Student: The target is an HD domain-containing protein from Eubacteriales, and the binder is a nanobody.

Target sequence: MDKLLDLTRDFDAAKAAFEAYLDEYDRADDKIHLKIVHTYGVVDASEDIARRMGLDEEDVQLAKVIGLLHDIGRFEQIRRFDSFEPGTM

Starting nanobody: QVQLVESGGALVQPGGSLRLSCAASGFTYGIYSIRWYRQAPGKEREWVAGMYSSYGAKSYEDSVKGRFTISRDDARNTVYLQMNSLKPEDTAVYYCNVFDEYEYWGQGTQVTVSS

Backbone model:
């Protein structure tokens, strides 16, 4: 329990795990690439808000981790739908 | 891909000023958010300032507030850190940091504040 809480306040460790998870996906695919860019954009926004709220560095790290992981299930959803292309949308 | 190059680091006396630059290349959508970090010898890298994409919001670490100003030139894809009233404790290698599809760091530029 305490170790898990420590990891959620360590953005570098969370990022390393996220990047390892992405090894299973084709990062050159346009939708995967765009989702990665948007995910890091949410990290940026989360950090911005946390720092402007005056949160300490530990809580800034937590905010960044939440931003990093907020939409993690979308990568598998993109892979499945691209693989079965729904046709004209 | 994105490459970041810091420049402008120098040796200055206490009370002096420097302007650091962080030039980006290979960045398709322009620079949306950028952070300055610094690392003094034997210390961990620490966040100094950030400019975030939402309306150019700026945040500063407490010890540099009022002395450092972050700004950007979108036409040149360059971000600046204006450092005024420099103190010996500001001595460090300064890095810029950007997220795009990866986390990118520049090579760093040395700032030394000494009599």
């Amino acid at each position: 329990m305490d170790k898990l809480l420590d990891l959620t306040r360590d953005f570098d460790a969370a990022k390393a795990a996220f990047e390892a998870y992405l090894d299973e996906y084709d990062r050159a695919d346009d939708k995967i690439h765009l989702k990665i860019v948007h995910t890091y954009g949410v990290v940026d926004a989360s950090e911005d808000i946390a720092r402007r709220m005056g949160l300490d560095e530990e809580d800034v790290q937590l905010a960044k981790v939440i931003g990093l992981l907020h939409d993690i299930g979308r990568f598998e959803q993109i892979r499945r739908f691209d693989s079965f292309e729904p046709g004209t949308m | 891909q994105v490459q970041l190059v810091e420049s402008g680091g120098a040796l200055v006396q206490p009370g002096g000023s420097l302007r650091l630059s962080c030039a980006a290349s290979g960045f398709t959508y322009g620079i949306y958010s950028i952070r300055w970090y610094r690392q003094a010898p034997g210390k961990e890298r620490e966040w100094v300032a950030g400019m975030y994409s939402s309306y150019g919001a700026k945040s500063y670490e407490d010890s540099v507030k009022g002395r450092f100003t972050i700004s950007r030139d979108d036409a040149r894809n360059t971000v600046y850190l204006q450092m005024n009233s420099l103190k010996p404790e500001d001595t460090a290698v300064y890095y810029c940091n950007v997220f795009d599809e990866y986390e990118y760091w520049g090579q760093g530029t040395q700032v030394t504040v000494s009599s």

How does this design sit on the target?

Tutor: It lies mostly against helices. Numbering each chain sequentially, the binder's R35 in CDR1 forms salt bridges with target D44 and E47, and binder S33 rests against D44. In CDR2, Y52 hydrogen-bonds to target E47 and packs against E47, D48 and R51, while framework W47 also meets R51.

In CDR3, F99 lies on target F11, Y40 and V43. Binder E101 touches target H33 and makes a backbone hydrogen bond to R27, a target loop residue that binder Y102 also leans on. Binder E103 forms a salt bridge with target K15, close to the target's acidic D12.

All structures and changes in binding here are computed, with no measurement to confirm them.

Student: With the starting design as the current lead, what do Y102R and E103D do in CDR3?

Tutor: The variant comes out behind in the prediction. Position 102 stops packing against target R27, and D103 loses the salt bridge to target K15 while staying near D12. Aspartate may be too short to keep the attraction, yet still feel the repulsion.

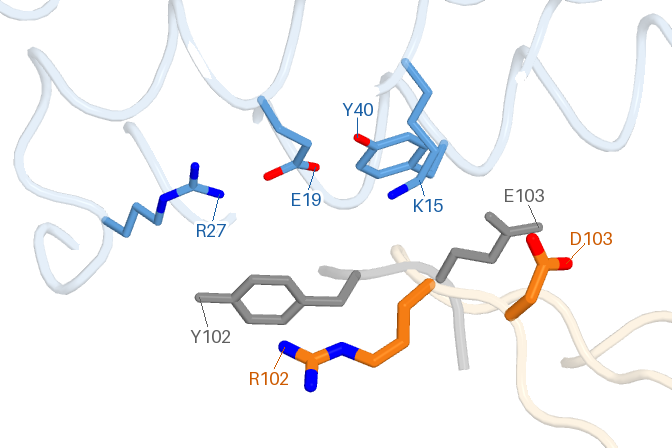
Y102R and E103D near target K15, E19, R27 and Y40, with old side chains gray, new ones orange and target residues blue. Here and below, any dashes link polar atoms that lie close in one sampled model; the description keeps to bonds found in a majority of the models.

Student: What about S33T in CDR1 with D100T in CDR3?

Tutor: That is a large predicted loss. Binder S33 sat against target D44, and D100 only grazed target I36, V37 and Y40. The variant has no reliable placement, so crowding of D44 by threonine's extra methyl group is only a guess.

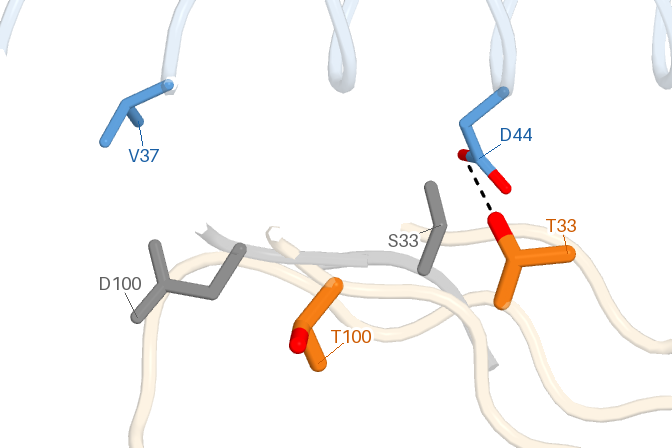
S33T and D100T beside target V37 and D44.

Student: And R35L together with E101G?

Tutor: It is predicted to bind far more weakly, with no dependable pose. Leucine cannot replace arginine's salt bridges to target D44 and E47, and glycine may loosen the loop that meets target R27 and H33. Either edit could be responsible.

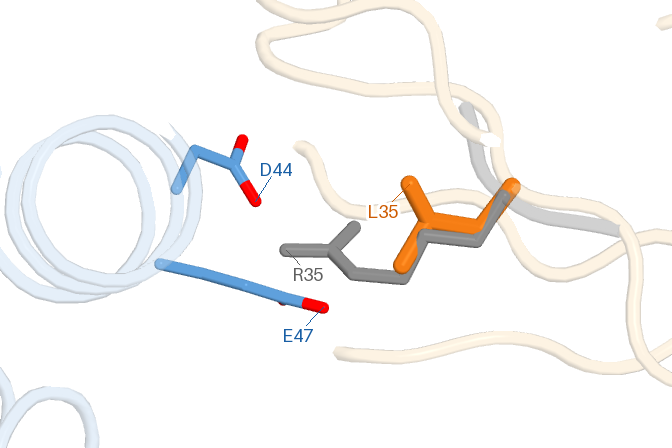
R35L with target D44 and E47, overlaid on the earlier design's pose.

Student: How does S54F in CDR2 fare with E103R?

Tutor: It falls far behind in the prediction, and its position is uncertain. Binder S54 had no steady contact to lose. E103R puts a positive charge where glutamate paired with target K15, plausibly turning attraction into repulsion.

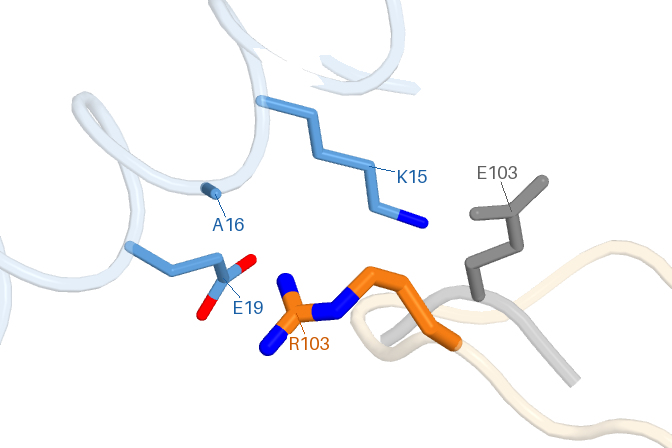
E103R near target K15, A16 and E19.

Student: Suppose R35L is paired with Y52A.

Tutor: The predicted loss is large, and no convincing complex emerges. Both original side chains held target E47, one by charge and the other by a hydrogen bond. Alanine also lacks the ring that covered target D48 and R51, so this helix probably loses much of its contact.

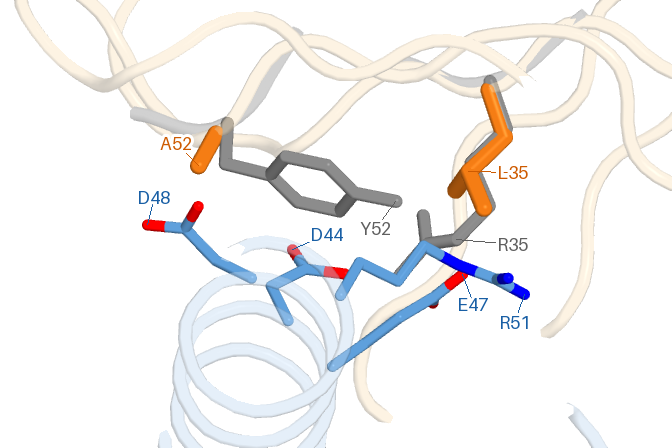
R35L and Y52A on the earlier pose, facing target D44, E47, D48 and R51.

Student: What happens with F99Y and E103S?

Tutor: This variant is predicted to bind more weakly. Y99 keeps the aromatic packing and adds a hydrogen bond to target K64, but S103 gives up the salt bridge to target K15. Binder E101 also loses its hold on target R27 and H33. New contacts, including a salt bridge from binder R45 to target D12, apparently do not compensate.

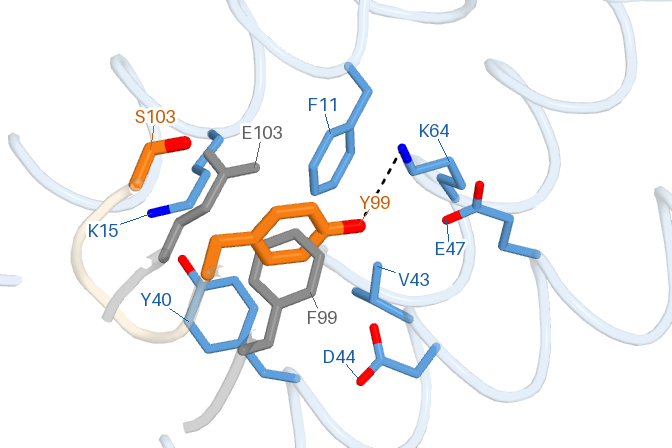
F99Y and E103S among target F11, K15, Y40, V43 and K64.

Student: And S54R with Y102R?

Tutor: They come out well behind in the prediction, without a trustworthy pose. The edits remove the ring that lay against target R27 and add positive charge to both CDR2 and CDR3, but the contacts do not reveal which matters.

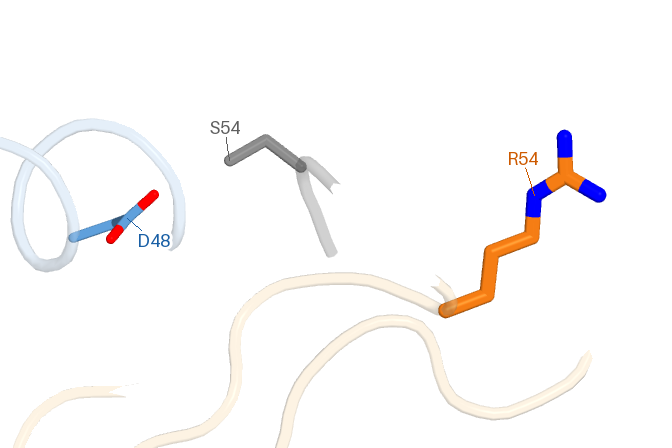
S54R near target D48, placed on the earlier pose.

Student: What do D100S and E103S do?

Tutor: Predicted binding is much weaker, and the placement is unresolved. Binder D100 touched the target only lightly, whereas E103 paired with target K15, making that lost salt bridge the likelier cause.

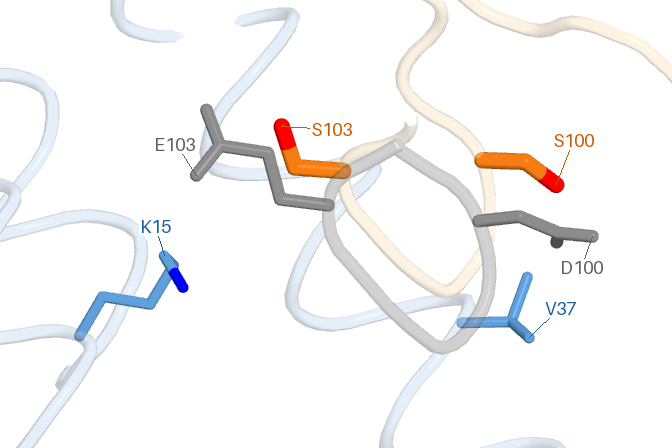
D100S and E103S with target K15 and V37, overlaid on the earlier pose.

Student: How about I34A in CDR1 with E101L?

Tutor: The result is a large predicted loss, with no settled orientation. Binder I34 had no steady target contact, so shrinking it may disturb the nanobody's own packing. Leucine also replaces an acid beside target H33, and the effects cannot be separated.

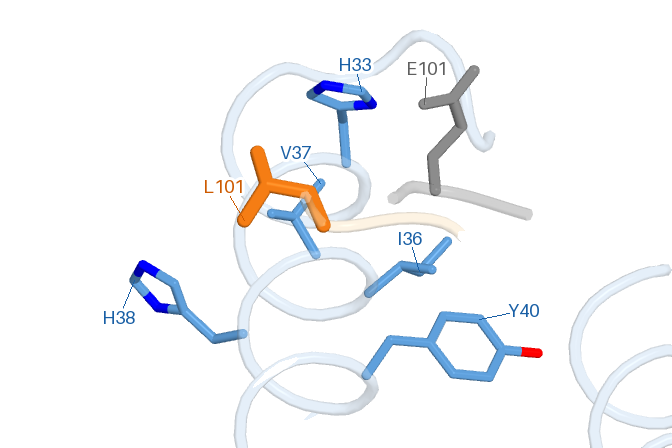
E101L on the earlier pose, near target H33, I36, V37 and Y40.

Student: What about S33K and S54T?

Tutor: The pair lands far behind in the prediction and cannot be placed reliably. Lysine might seem a good partner for target D44, but the small serine already sat against it, so there may be too little room. Binder S54 had no lasting contact.

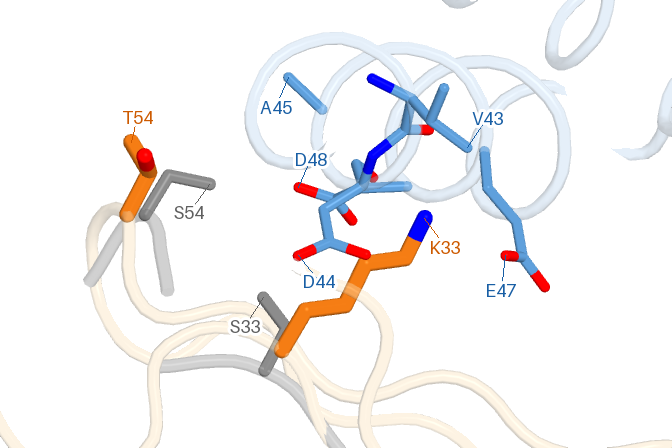
S33K and S54T by target D44, E47 and D48, shown on the earlier pose.

Student: What happens with F99Y and E101D?

Tutor: This variant comes out ahead in the prediction and becomes the current lead. Y99 still lies on target F11, Y40 and V43, and gains a hydrogen bond to target K64. The shorter D101 preserves the contacts with target R27 and H33, while binder T28 gains packing against target V37. Tyrosine plausibly suits a hydrophobic patch with a lysine at its edge, though the gain belongs to the pair.

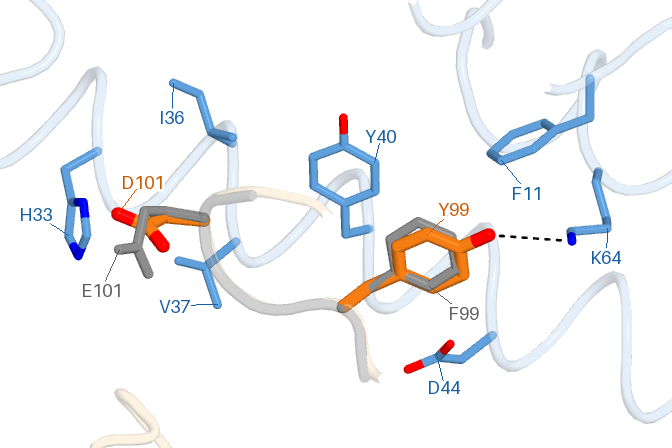
F99Y and E101D among target F11, H33, V37, Y40 and K64.

Student: From that lead, what do Y29D and S33N do in CDR1?

Tutor: They bring a large predicted loss and leave the pose in doubt. Binder Y29 lay against target L34 and V37, hydrophobic neighbours that would suit aspartate poorly. Asparagine may also crowd target D44 where serine fitted.

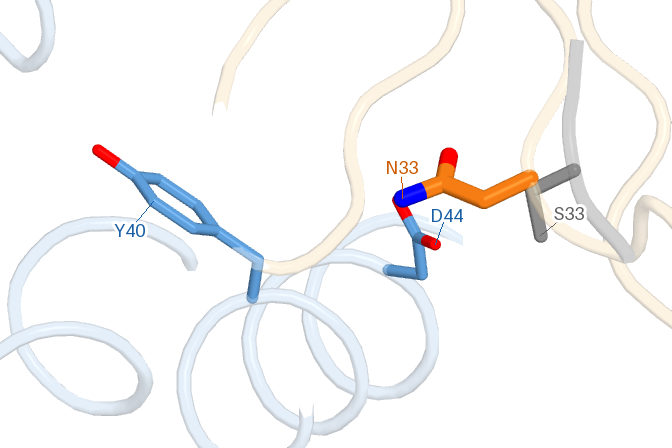
S33N beside target Y40 and D44, laid onto the earlier pose.

Student: And Y52D with Y102W?

Tutor: It is predicted to bind much more weakly, with no clear placement. In the current lead, Y52 hydrogen-bonds to target E47 and R51, while Y102 only brushes the target. Swapping the Y52 ring for a negative charge beside target E47 and D48 seems the likelier problem.

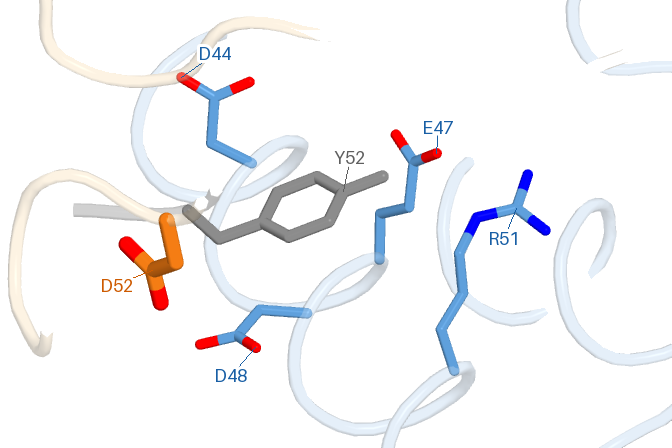
Y52D on the earlier pose, facing target D44, E47, D48 and R51.

Student: How about Y29S with Y102R?

Tutor: That is a predicted gain, and both edits join the current lead. The contacts do not explain it: S29 gives up the packing against target L34 and V37, and R102 sits near the similarly charged target R27. Y102R also appeared in earlier variants that fell behind, so arginine cannot simply take the credit.

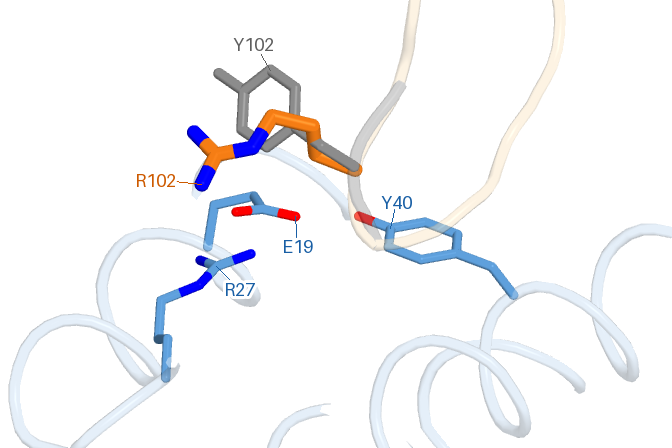
Y102R near target E19, R27 and Y40.

Student: What if Y99F and D101E restore the starting residues there?

Tutor: The variant drops far behind in the prediction and has no reliable pose. Phenylalanine cannot hydrogen-bond to target K64, and glutamate lengthens the side chain beside target H33. This supports the value of Y99 and D101 together without separating them.

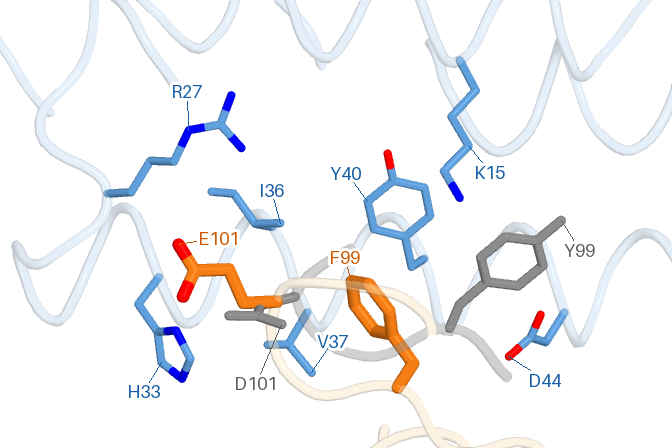
Y99F and D101E among target R27, H33, V37 and Y40.

Student: What do S59Q in CDR2 and D101M do?

Tutor: They are predicted to weaken binding. Q59 packs against target R51 and R52, which serine only skimmed, and M101 lies on target H33, I36 and V37. However, the backbone hydrogen bond to target R27 disappears, and the added packing may not make up for it.

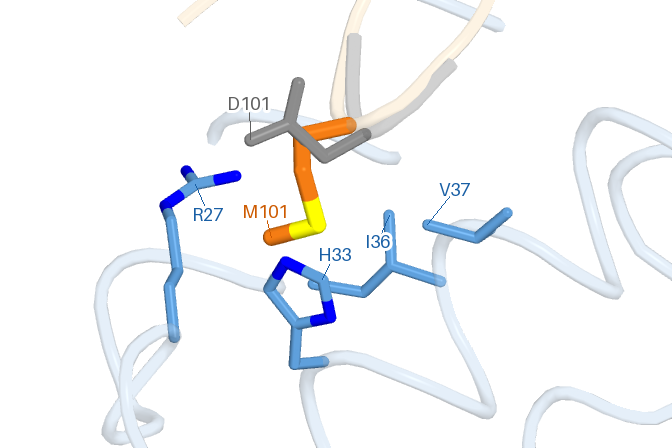
D101M beside target R27, H33, I36 and V37.

Student: And Y99F together with E103S?

Tutor: The prediction shows a large loss, with the binder's position undetermined. The edits remove the groups that bonded to target K64 and K15, which probably leaves both lysines without their partners.

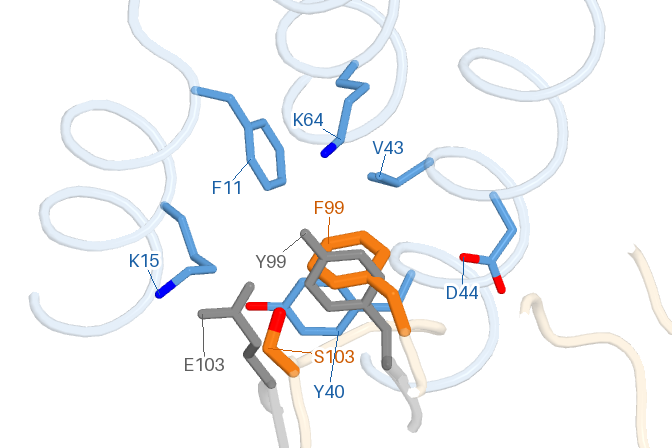
Y99F and E103S with target F11, K15, Y40 and K64, on the earlier pose.

Student: How does T28V in CDR1 fare with S59I?

Tutor: It comes out far behind in the prediction. I59 gains packing against target R51 and R52, but V28 loses threonine's contacts with target H33 and V37. Valine is about the size of threonine, so the hydroxyl may help position CDR1, although bulk at 59 could also be at fault.

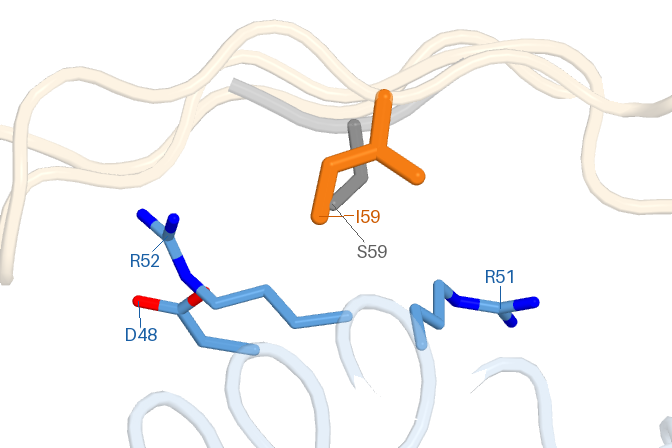
S59I near target D48, R51 and R52.

Student: What about Y99F with D100S?

Tutor: Predicted binding is about level, and the current lead stays. F99 keeps target F11 and Y40 but loses V43 and the K64 hydrogen bond, and binder T28 loses its packing. S100 grazes the same residues as aspartate did. The contacts do not explain the tie: either serine compensates, or the tyrosine hydroxyl matters less than it seems.

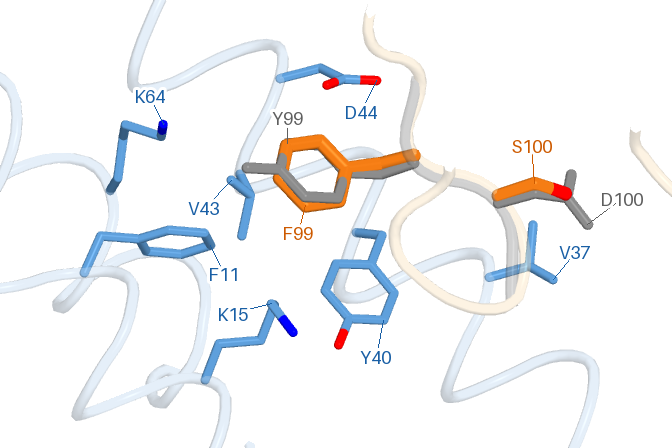
Y99F and D100S among target F11, V37, Y40, V43 and K64.

Student: Which design is best overall?

Tutor: The one carrying Y29S, F99Y, E101D and Y102R. It is predicted to bind far more tightly than the start, and its interface is modelled with confidence.

Final nanobody: QVQLVESGGALVQPGGSLRLSCAASGFTSGIYSIRWYRQAPGKEREWVAGMYSSYGAKSYEDSVKGRFTISRDDARNTVYLQMNSLKPEDTAVYYCNVYDDREYWGQGTQVTVSS

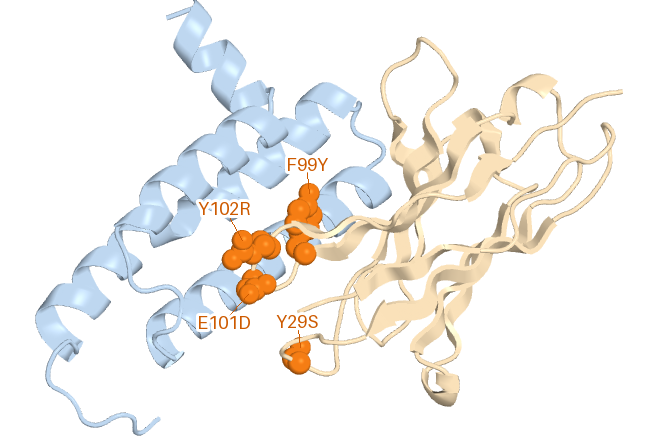
The final complex, with the target pale blue, the binder pale orange and side chains that differ from the start as orange spheres.

Student: So what does this target want from a binder?

Tutor: The edits came in pairs, so preferences at single positions are inferences. The predictions favor arginine at binder 35 against target D44 and E47, tyrosine at 52 across target E47, D48 and R51, and a small serine at 33. Framework W47 also supports target R51, though no variant tests it.

In CDR3, they favor an aromatic ring at 99 on target F11, Y40 and V43, particularly tyrosine reaching K64 when combined with aspartate at 101 by target R27 and H33. They also favor glutamate at 103 to reach target K15 and, in CDR1, threonine at 28 against target H33 and V37. Binder S29 and R102 are favored together, for unclear reasons.

The predictions argue against removing the salt bridges at 35 or 103, enlarging 33 or 54, or losing the ring at 52. Extra packing at 59 or 101 brings no predicted gain when existing contacts are lost along the way.